# Fitting a minibinder to a decarboxylase domain

A glutamate in a target loop, surrounded by aromatic binder side chains, is the landmark of this site. The target is an orotidine 5'-phosphate decarboxylase domain-containing protein from unclassified Candidatus Micrarchaeota, and the binder has 70 residues.

Target sequence: MTRNWVIADNARVKTESLAGAAGVHFHAKSLKSLAALQKVASLGVPVEVHVLDRKPAELVHHFFLKNVTRITVHAEALRATAALQKIRDAGFEAGLAFRPPANPMVMRLYADLADCVLVVLDEAGFDGRAAEKVRVLREVFGKKVAVECASIGDLDSANAAGADEIACKPALFVKAAHESDSQ

Starting binder: SEFRDTMRRLIRQYRKAGPGKKRKIVKKILKVWIKHFFPEFDSDDDDEYDDETDDFEEEDLNAMIALFNF

Predicted structure:
């Protein structure tokens, strides 16, 4: 069963948008995000922190907070391996995110260091390559595969490709529900 | 692509360089890499990259190569 996460990058998360969601997928660009993250974590739902910094190994320990369950760093970031080890050593699930041009086969090198892989889609959205990337990752990684969706069409594509988790902004979930109920 | 061609050229220069020149080439690699993947952190100030340059190891280069088949 696919689990849905609500994307947030500030403290203004409405509890109504969390109905049926596994929790919040919070975009943390830097330590400036910490105050907002703390407020979101105080809502009492699970939080996955998606660290967007180029040097996550120096930042991740600041995000070891109550209700945070996973901390995700980018494979393209400097010293991503060190960040993953720190996350796991602290008892959190470690996630590894790939930007669109990355080779998914490289996940073989991180398989013992990560609990989840995150496929990030660009504004072009689904074109079949995302589905192939998910299928490759399911084979070479063998653990949770998540997709960060950029548009409403991405939800169907990610689900059809067999993503275990989908992260999307709350407006996309509300819009998709209304279109499904049309009339 | 220009990014890929530039990275391949810098990696070749790094491998040919003696120890005294490697640091300057690493800084160039990092500037290109950060400009491409983390543009919000791009800077014209060379000092902004000193910490990353000093921490750079062969393992980091190998990860870059693996990610994009350089």
């Amino acid at each position: 069963m696919t689990r849905n996460w609500v994307i947030a990058d500030n403290a203004r998360v409405k509890t109504e948008s969390l109905a049926g969601a596994a929790g919040v997928h919070f975009h943390a660009k830097s330590l400036k995000s910490l105050a907002a993250l703390q407020k979101v974590a105080s809502l009492g739902v699970p939080v996955e922190v998606h660290v967007l910094d180029r040097k996550p190994a120096e930042l991740v320990h600041h995000f070891f907070l109550k209700n945070v369950t996973r901390i995700t760093v980018h494979a393209e970031a400097l010293r991503a391996t060190a960040a993953l080890q720190k996350i796991r050593d602290a008892g959190f699930e470690a996630g590894l995110a790939f930007r669109p041009p990355a080779n998914p086969m490289v996940m073989r090198l991180y398989a013992d260091l990560a609990d989840c892989v995150l496929v990030v889609l660009d504004e072009a959205g689904f074109d079949g390559r995302a589905a192939e990337k998910v299928r490759v990752l399911r084979e070479v990684f063998g653990k949770k595969v998540a997709v960060e969706c950029a548009s409403i069409g991405d939800l169907d594509s990610a689900n059809a490709a067999g993503a275990d988790e989908i992260a999307c902004k709350p407006a996309l979930f509300v819009k998709a529900a209304h279109e499904s109920d049309s009339q | 692509s220009e990014f890929r061609d530039t990275m391949r050229r810098l990696i070749r220069q790094y491998r040919k360089a003696g120890p005294g020149k490697k640091r300057k080439i690493v800084k160039k690699i990092l500037k290109v890499w950060i400009k491409h993947f983390f543009p919000e952190f791009d800077s014209d100030d060379d000092d902004e990259y000193d910490d990353e340059t000093d921490d750079f190891e062969e393992e980091d280069l190998n990860a870059m190569i693996a990610l994009f088949n350089f």

That glutamate, target Glu76, initially meets binder Trp33, Phe37, Phe38 and Leu67. All structures and effects here come from a model that predicts and scores interfaces, without experimental confirmation.

Each design makes replacements in the parent sequence, meaning the best binder so far. They carry forward only where stated.

## The binder loop and third helix

What follows from pairing p.Phe38Tyr with p.Leu67Ser? Binder Phe38, in the loop, rests against target Asp53, Arg54, Glu76 and Ala77. Binder Leu67, in helix 3, contacts target Ala75, Glu76, Phe98 and Val106, with a backbone hydrogen bond to Asn103.

Prediction: The pair is expected to hurt greatly, and the binder can no longer be placed reliably. Both replacements put hydroxyl groups where nonpolar side chains packed, which may be costly, but neither can be blamed individually.

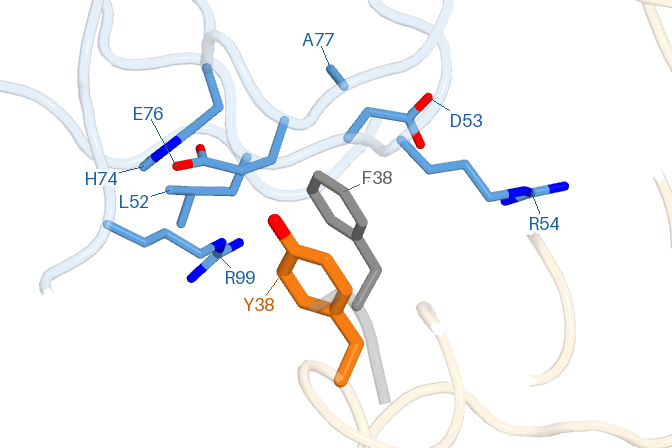
p.Phe38Tyr is overlaid on the earlier pose near target Asp53, Arg54 and Glu76, with the old side chain gray, the new one orange and target residues blue. Here and below, any dashes link polar atoms that lie close in one sampled model; a bond that most other predictions lack is treated as absent in the text.

How does p.Phe41Glu fare alongside p.Met64Leu? Binder Phe41, in the loop, lies against target Asp53 and Arg54, while binder Met64 in helix 3 grazes target Leu78.

Prediction: This design is expected to be a weaker binder. The new glutamate hydrogen-bonds to the backbone of target Arg54 but sits near the negative Asp53, and the leucine meets target Glu76. Charge repulsion and lost aromatic packing are plausible causes, though the leucine may contribute.

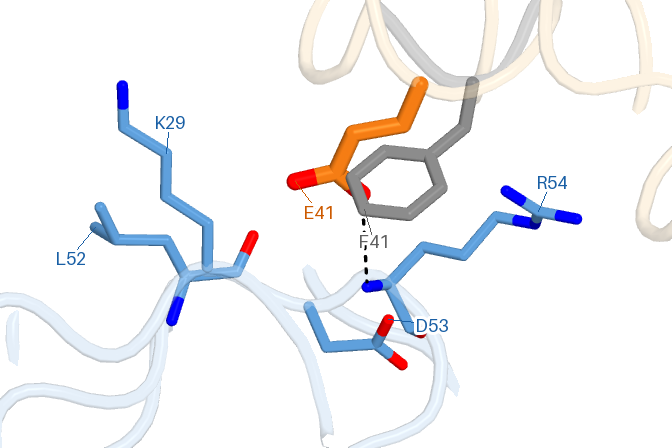
p.Phe41Glu is shown with target Lys29, Leu52, Asp53 and Arg54.

What does p.Phe56Gln do at a helix 3 position with no lasting target contact?

Prediction: The predicted effect is positive, and Gln56 enters the parent sequence. It lies against target Arg79, and binder Glu52 gains a salt bridge to that arginine while losing one to target Arg54. Binder Ile34 and Asp60 reach target Leu78 as binder Leu30 leaves it. A polar amide probably suits this charged neighborhood better than a phenyl ring.

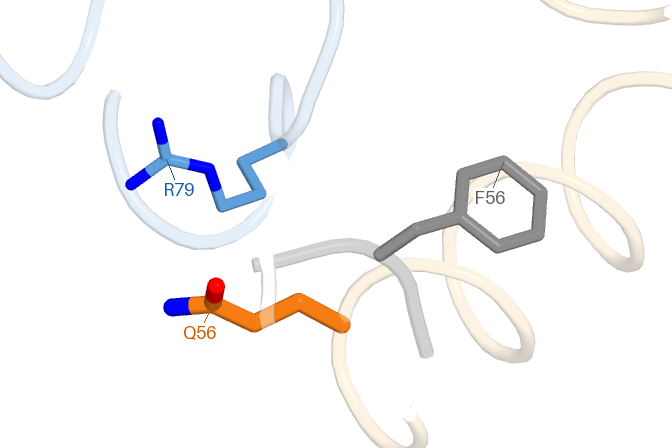
p.Phe56Gln appears beside target Arg79.

Binder Tyr49, in the loop, leans on target Lys55 and Leu78. What happens with p.Tyr49Leu?

Prediction: The score is essentially unchanged. Leucine only brushes those residues, suggesting that the ring's packing adds little.

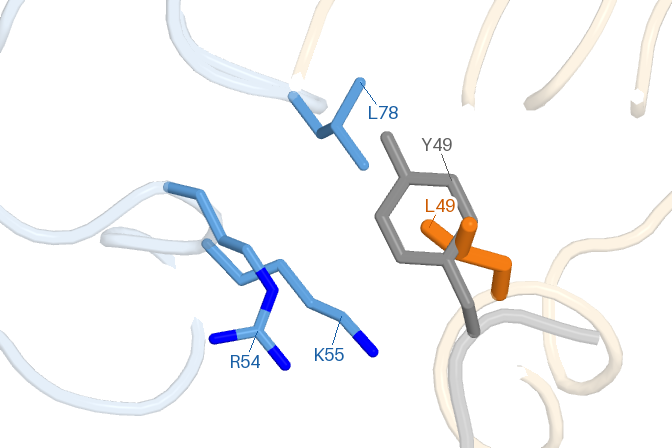
p.Tyr49Leu is shown with target Arg54, Lys55 and Leu78.

What is the effect of p.Glu52Phe, where the loop glutamate forms a salt bridge with target Arg79?

Prediction: The predicted effect is neutral, so the parent sequence keeps Glu52. The ring settles against target Lys55, Leu78 and Arg79, perhaps trading a charge pair for packing of similar worth.

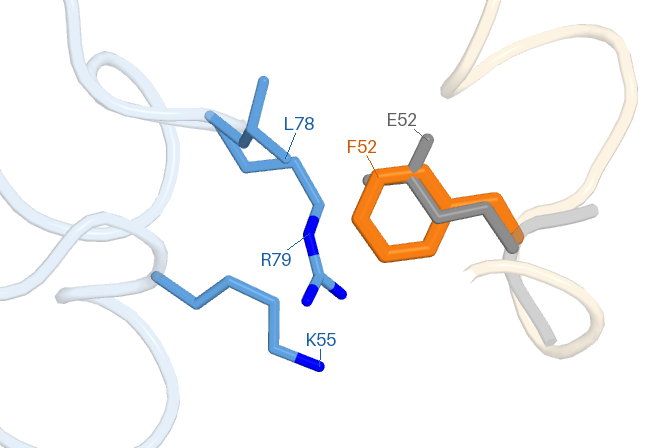
p.Glu52Phe appears among target Lys55, Leu78 and Arg79.

## Around target Arg54 and Glu76

How do p.Phe37Tyr and p.Phe38Asp act together? Binder Phe37, in helix 2, contacts target Glu76 and Arg99, and its backbone hydrogen-bonds to the latter. Binder Phe38 spans target Asp53, Arg54, Glu76 and Ala77.

Prediction: The design is far inferior by the score and has no dependable bound structure. Aspartate would remove a ring and put negative charge near two target acids, a likely penalty, although the tyrosine's share is unknown.

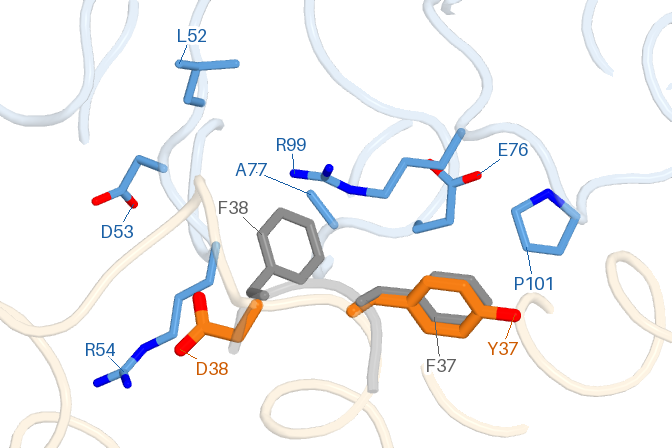
p.Phe37Tyr and p.Phe38Asp are shown near target Asp53, Arg54, Glu76 and Arg99.

Binder Phe41 now rests on target Arg54. What comes of enlarging it through p.Phe41Trp?

Prediction: The replacement is expected to hurt. Tryptophan keeps that contact, and binder Phe38 even gains one with target Leu52, so the contacts do not explain the decline.

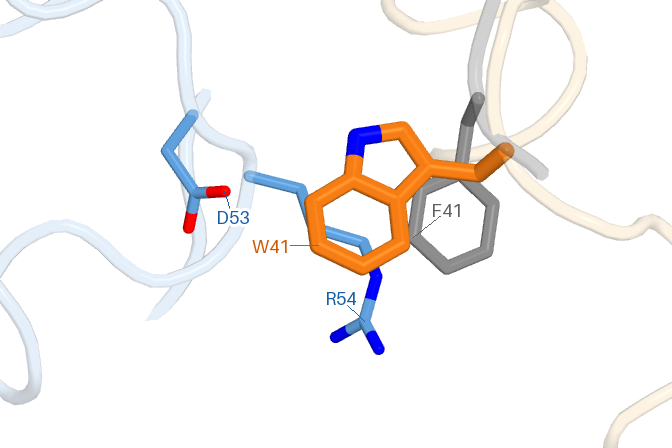
p.Phe41Trp appears beside target Asp53 and Arg54.

What does p.Leu67Tyr change? The leucine touches target Ala75, Glu76 and Val106 and shares a backbone hydrogen bond with Asn103.

Prediction: This design is expected to be a stronger binder and becomes the parent sequence. Tyrosine hydrogen-bonds to target Glu76 and fits against it and Ala102, although binder Glu52 loses its salt bridge to target Arg79. The gain may come from giving the target glutamate a polar partner while retaining bulk for packing.

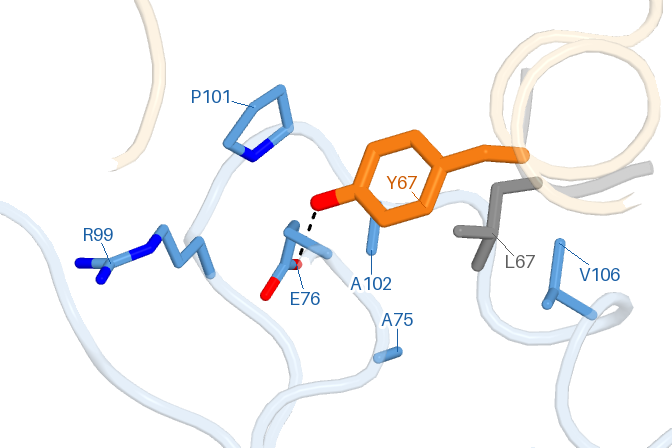
p.Leu67Tyr is shown with target Ala75, Glu76, Ala102 and Val106.

## The flanks at target Lys55, Arg79 and Pro101

Binder Asp51, in the loop, only skims target Lys55. How does p.Asp51Val fare?

Prediction: The predicted effect is negative. Valine finds no lasting target contact. Aspartate may favor the loop's shape or weakly attract the lysine, but the contacts do not settle this.

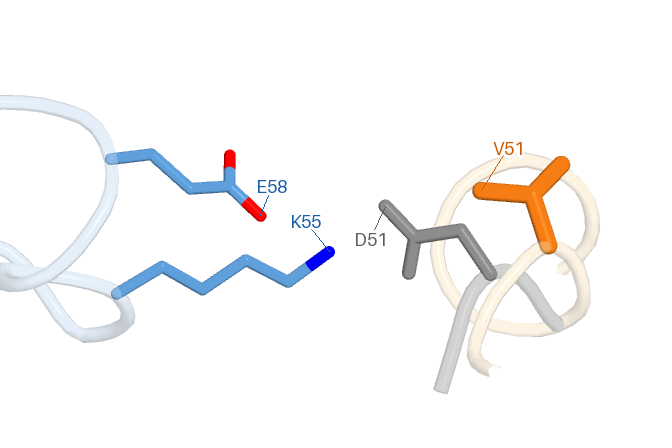
p.Asp51Val appears with target Lys55 and Glu58.

What happens when p.Glu52Phe is combined with p.Glu57Leu? Binder Glu52 now makes only glancing contact with target Leu78 and Arg79, and binder Glu57 in helix 3 has no regular target partner.

Prediction: The design is superior by the score, and both replacements carry forward. Binder Phe52 covers target Lys55, Leu78 and Arg79, while binder Leu57 stays off the target. Binder Leu30 regains target Leu78, binder Asp60 meets target Arg79, and binder Tyr67 forms a backbone hydrogen bond with target Asn103.

With the salt bridge already gone, the ring may now add packing at little cost. Leucine could also stabilize the helix. Because the parent sequence has changed since p.Glu52Phe was tried alone, neither replacement earns sole credit.

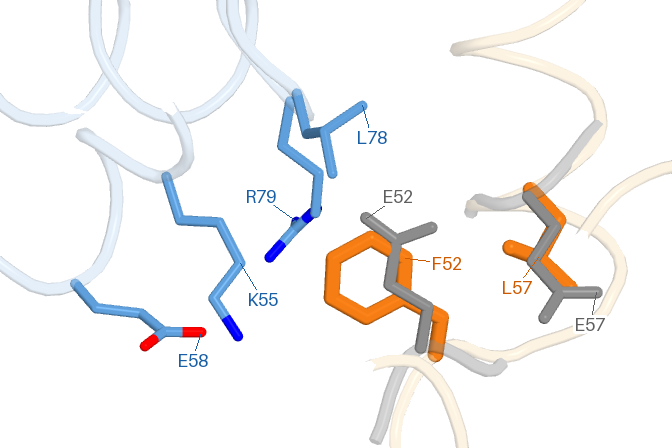
p.Glu52Phe and p.Glu57Leu are shown with target Lys55, Glu58, Leu78 and Arg79.

Binder Phe68, in helix 3, sits against target Pro101. What follows from p.Phe68Met?

Prediction: Little difference is expected. Methionine loses that contact, and two hydrogen bonds elsewhere disappear. New packing, including binder Phe38 on target Arg99 and binder Ala66 on target Leu109, may compensate.

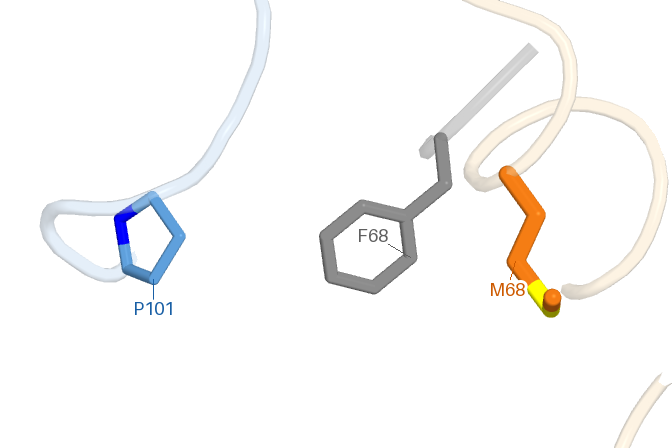
p.Phe68Met appears beside target Pro101.

What does p.Phe52Tyr do to the ring lying across target Lys55, Leu78 and Arg79?

Prediction: The design is about level with the parent sequence. Tyrosine keeps target Leu78 and Arg79 but loses Lys55, and binder Glu59 gains a salt bridge to target Arg79. The hydroxyl seems to offer no net benefit.

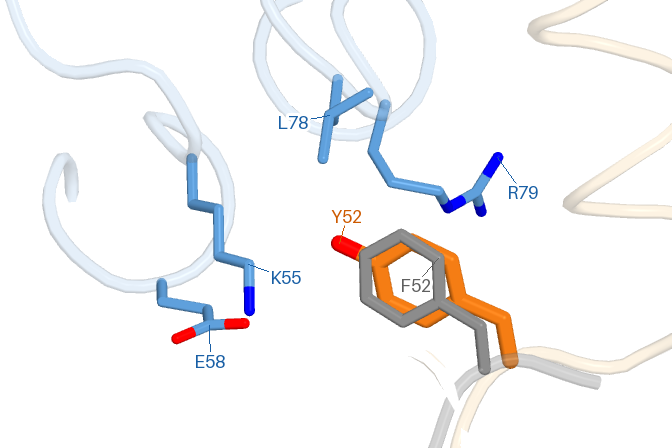
p.Phe52Tyr is shown with target Lys55, Glu58, Leu78 and Arg79.

Binder Asp54, in helix 3, has no persistent target contact. What is the effect of p.Asp54Asn?

Prediction: The replacement is expected to be neutral. Asparagine also stays clear of the target, so this charge probably matters little to the interface.

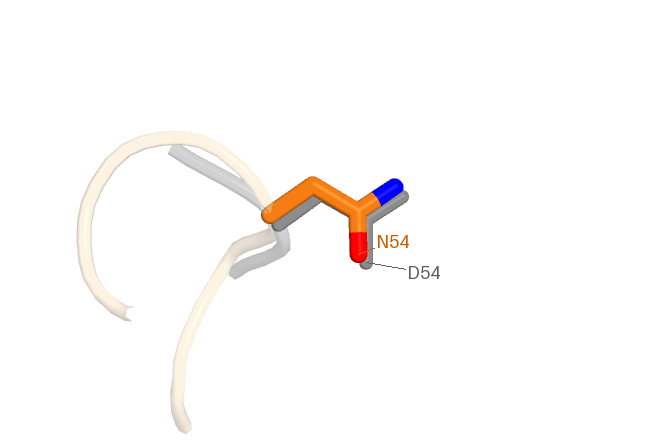
p.Asp54Asn is shown with no target residue near enough to draw.

## The central patch and its rim

How does p.Val26Ile fare with p.Phe38Trp? Binder Val26, in helix 2, does not engage the target, whereas binder Phe38 contacts target Asp53, Arg54, Glu76 and Ala77.

Prediction: Expected binding stays about the same. Isoleucine remains off the interface. Tryptophan retains the old partners, adds target Leu52, His74 and Arg99, and hydrogen-bonds to the backbone of target Glu76. A larger ring apparently fits, but extra contacts need not improve a design.

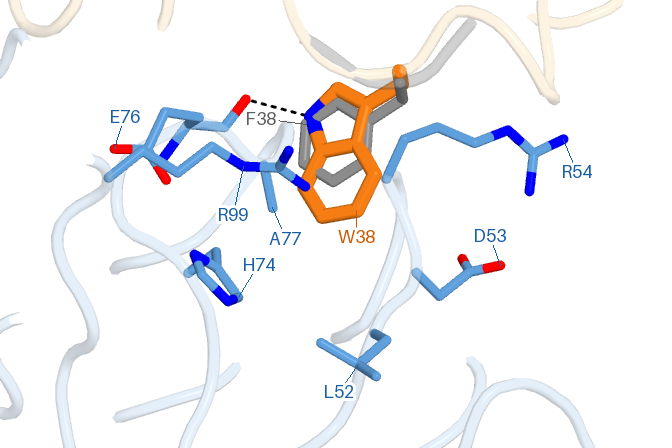
p.Phe38Trp appears among target Leu52, Asp53, Arg54, His74, Glu76, Ala77 and Arg99.

Binder Arg4, in helix 1, just reaches target Pro101. What comes of p.Arg4Leu?

Prediction: The score hardly moves. Leucine makes no regular contact, suggesting that the original one is dispensable.

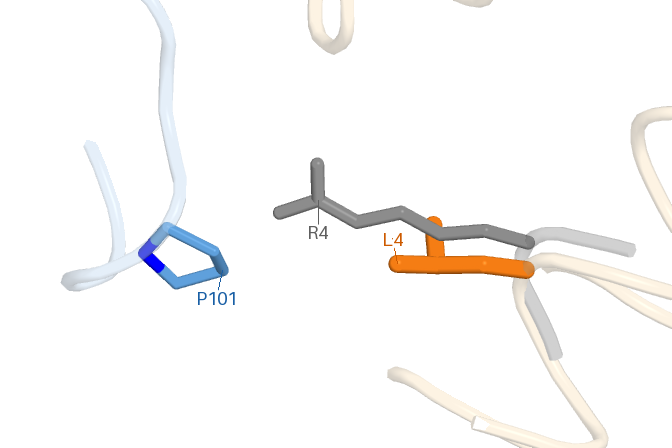
p.Arg4Leu is shown with target Pro101.

What does p.Ala63Gln do where the helix 3 alanine grazes target Leu109 and Tyr110?

Prediction: The predicted effect is negligible. Glutamine rests on target Tyr110, and binder Glu59 and Asp60 form salt bridges with target Arg79. Losing the backbone bond between binder Tyr67 and target Asn103 may offset these gains.

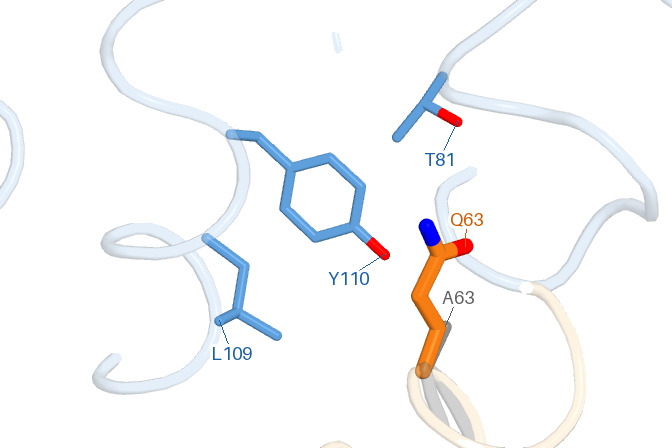
p.Ala63Gln appears with target Thr81, Leu109 and Tyr110.

Binder Glu59, in helix 3, hydrogen-bonds to target Thr81. What happens with p.Glu59Ser?

Prediction: It is expected neither to help nor to hurt. Serine loses the bond, which thus seems to contribute little. Binder Tyr67 exchanges its hydrogen bond to the backbone of target Asn103 for one to that of Ala102.

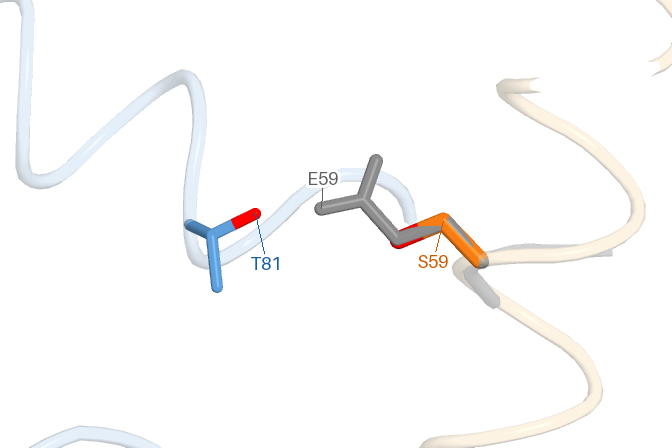
p.Glu59Ser is shown beside target Thr81.

## What the target wants

The best design combines p.Glu52Phe, p.Phe56Gln, p.Glu57Leu and p.Leu67Tyr. It is far superior to the start by the score, and its interface is predicted with confidence.

Final binder: SEFRDTMRRLIRQYRKAGPGKKRKIVKKILKVWIKHFFPEFDSDDDDEYDDFTDDQLEEDLNAMIAYFNF

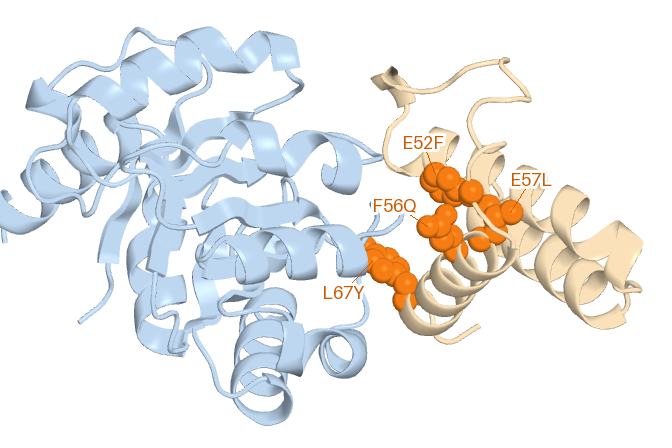
The final complex has the target in pale blue and the binder in pale orange, with side chains that differ from the start as orange spheres.

The predictions favor an aromatic cluster, binder Trp33, Phe37, Phe38 and Phe41, over target Asp53, Arg54 and Glu76. Binder position 38 accommodates tryptophan, while position 41 does better with phenylalanine than with tryptophan or glutamate. At binder position 67 they favor tyrosine, which both packs and hydrogen-bonds at target Glu76.

Near target Leu78 and Arg79, they favor polar glutamine at binder position 56 and an aromatic ring at 52, the latter showing a gain only in the design that also adds Leu57.

They disfavor valine at binder position 51 and designs with an acid at 38 or 41, near target Asp53. The combination of binder Tyr38 and Ser67 also fares very poorly. Both the acid and hydroxyl cautions rest on paired replacements, so their individual causes remain uncertain.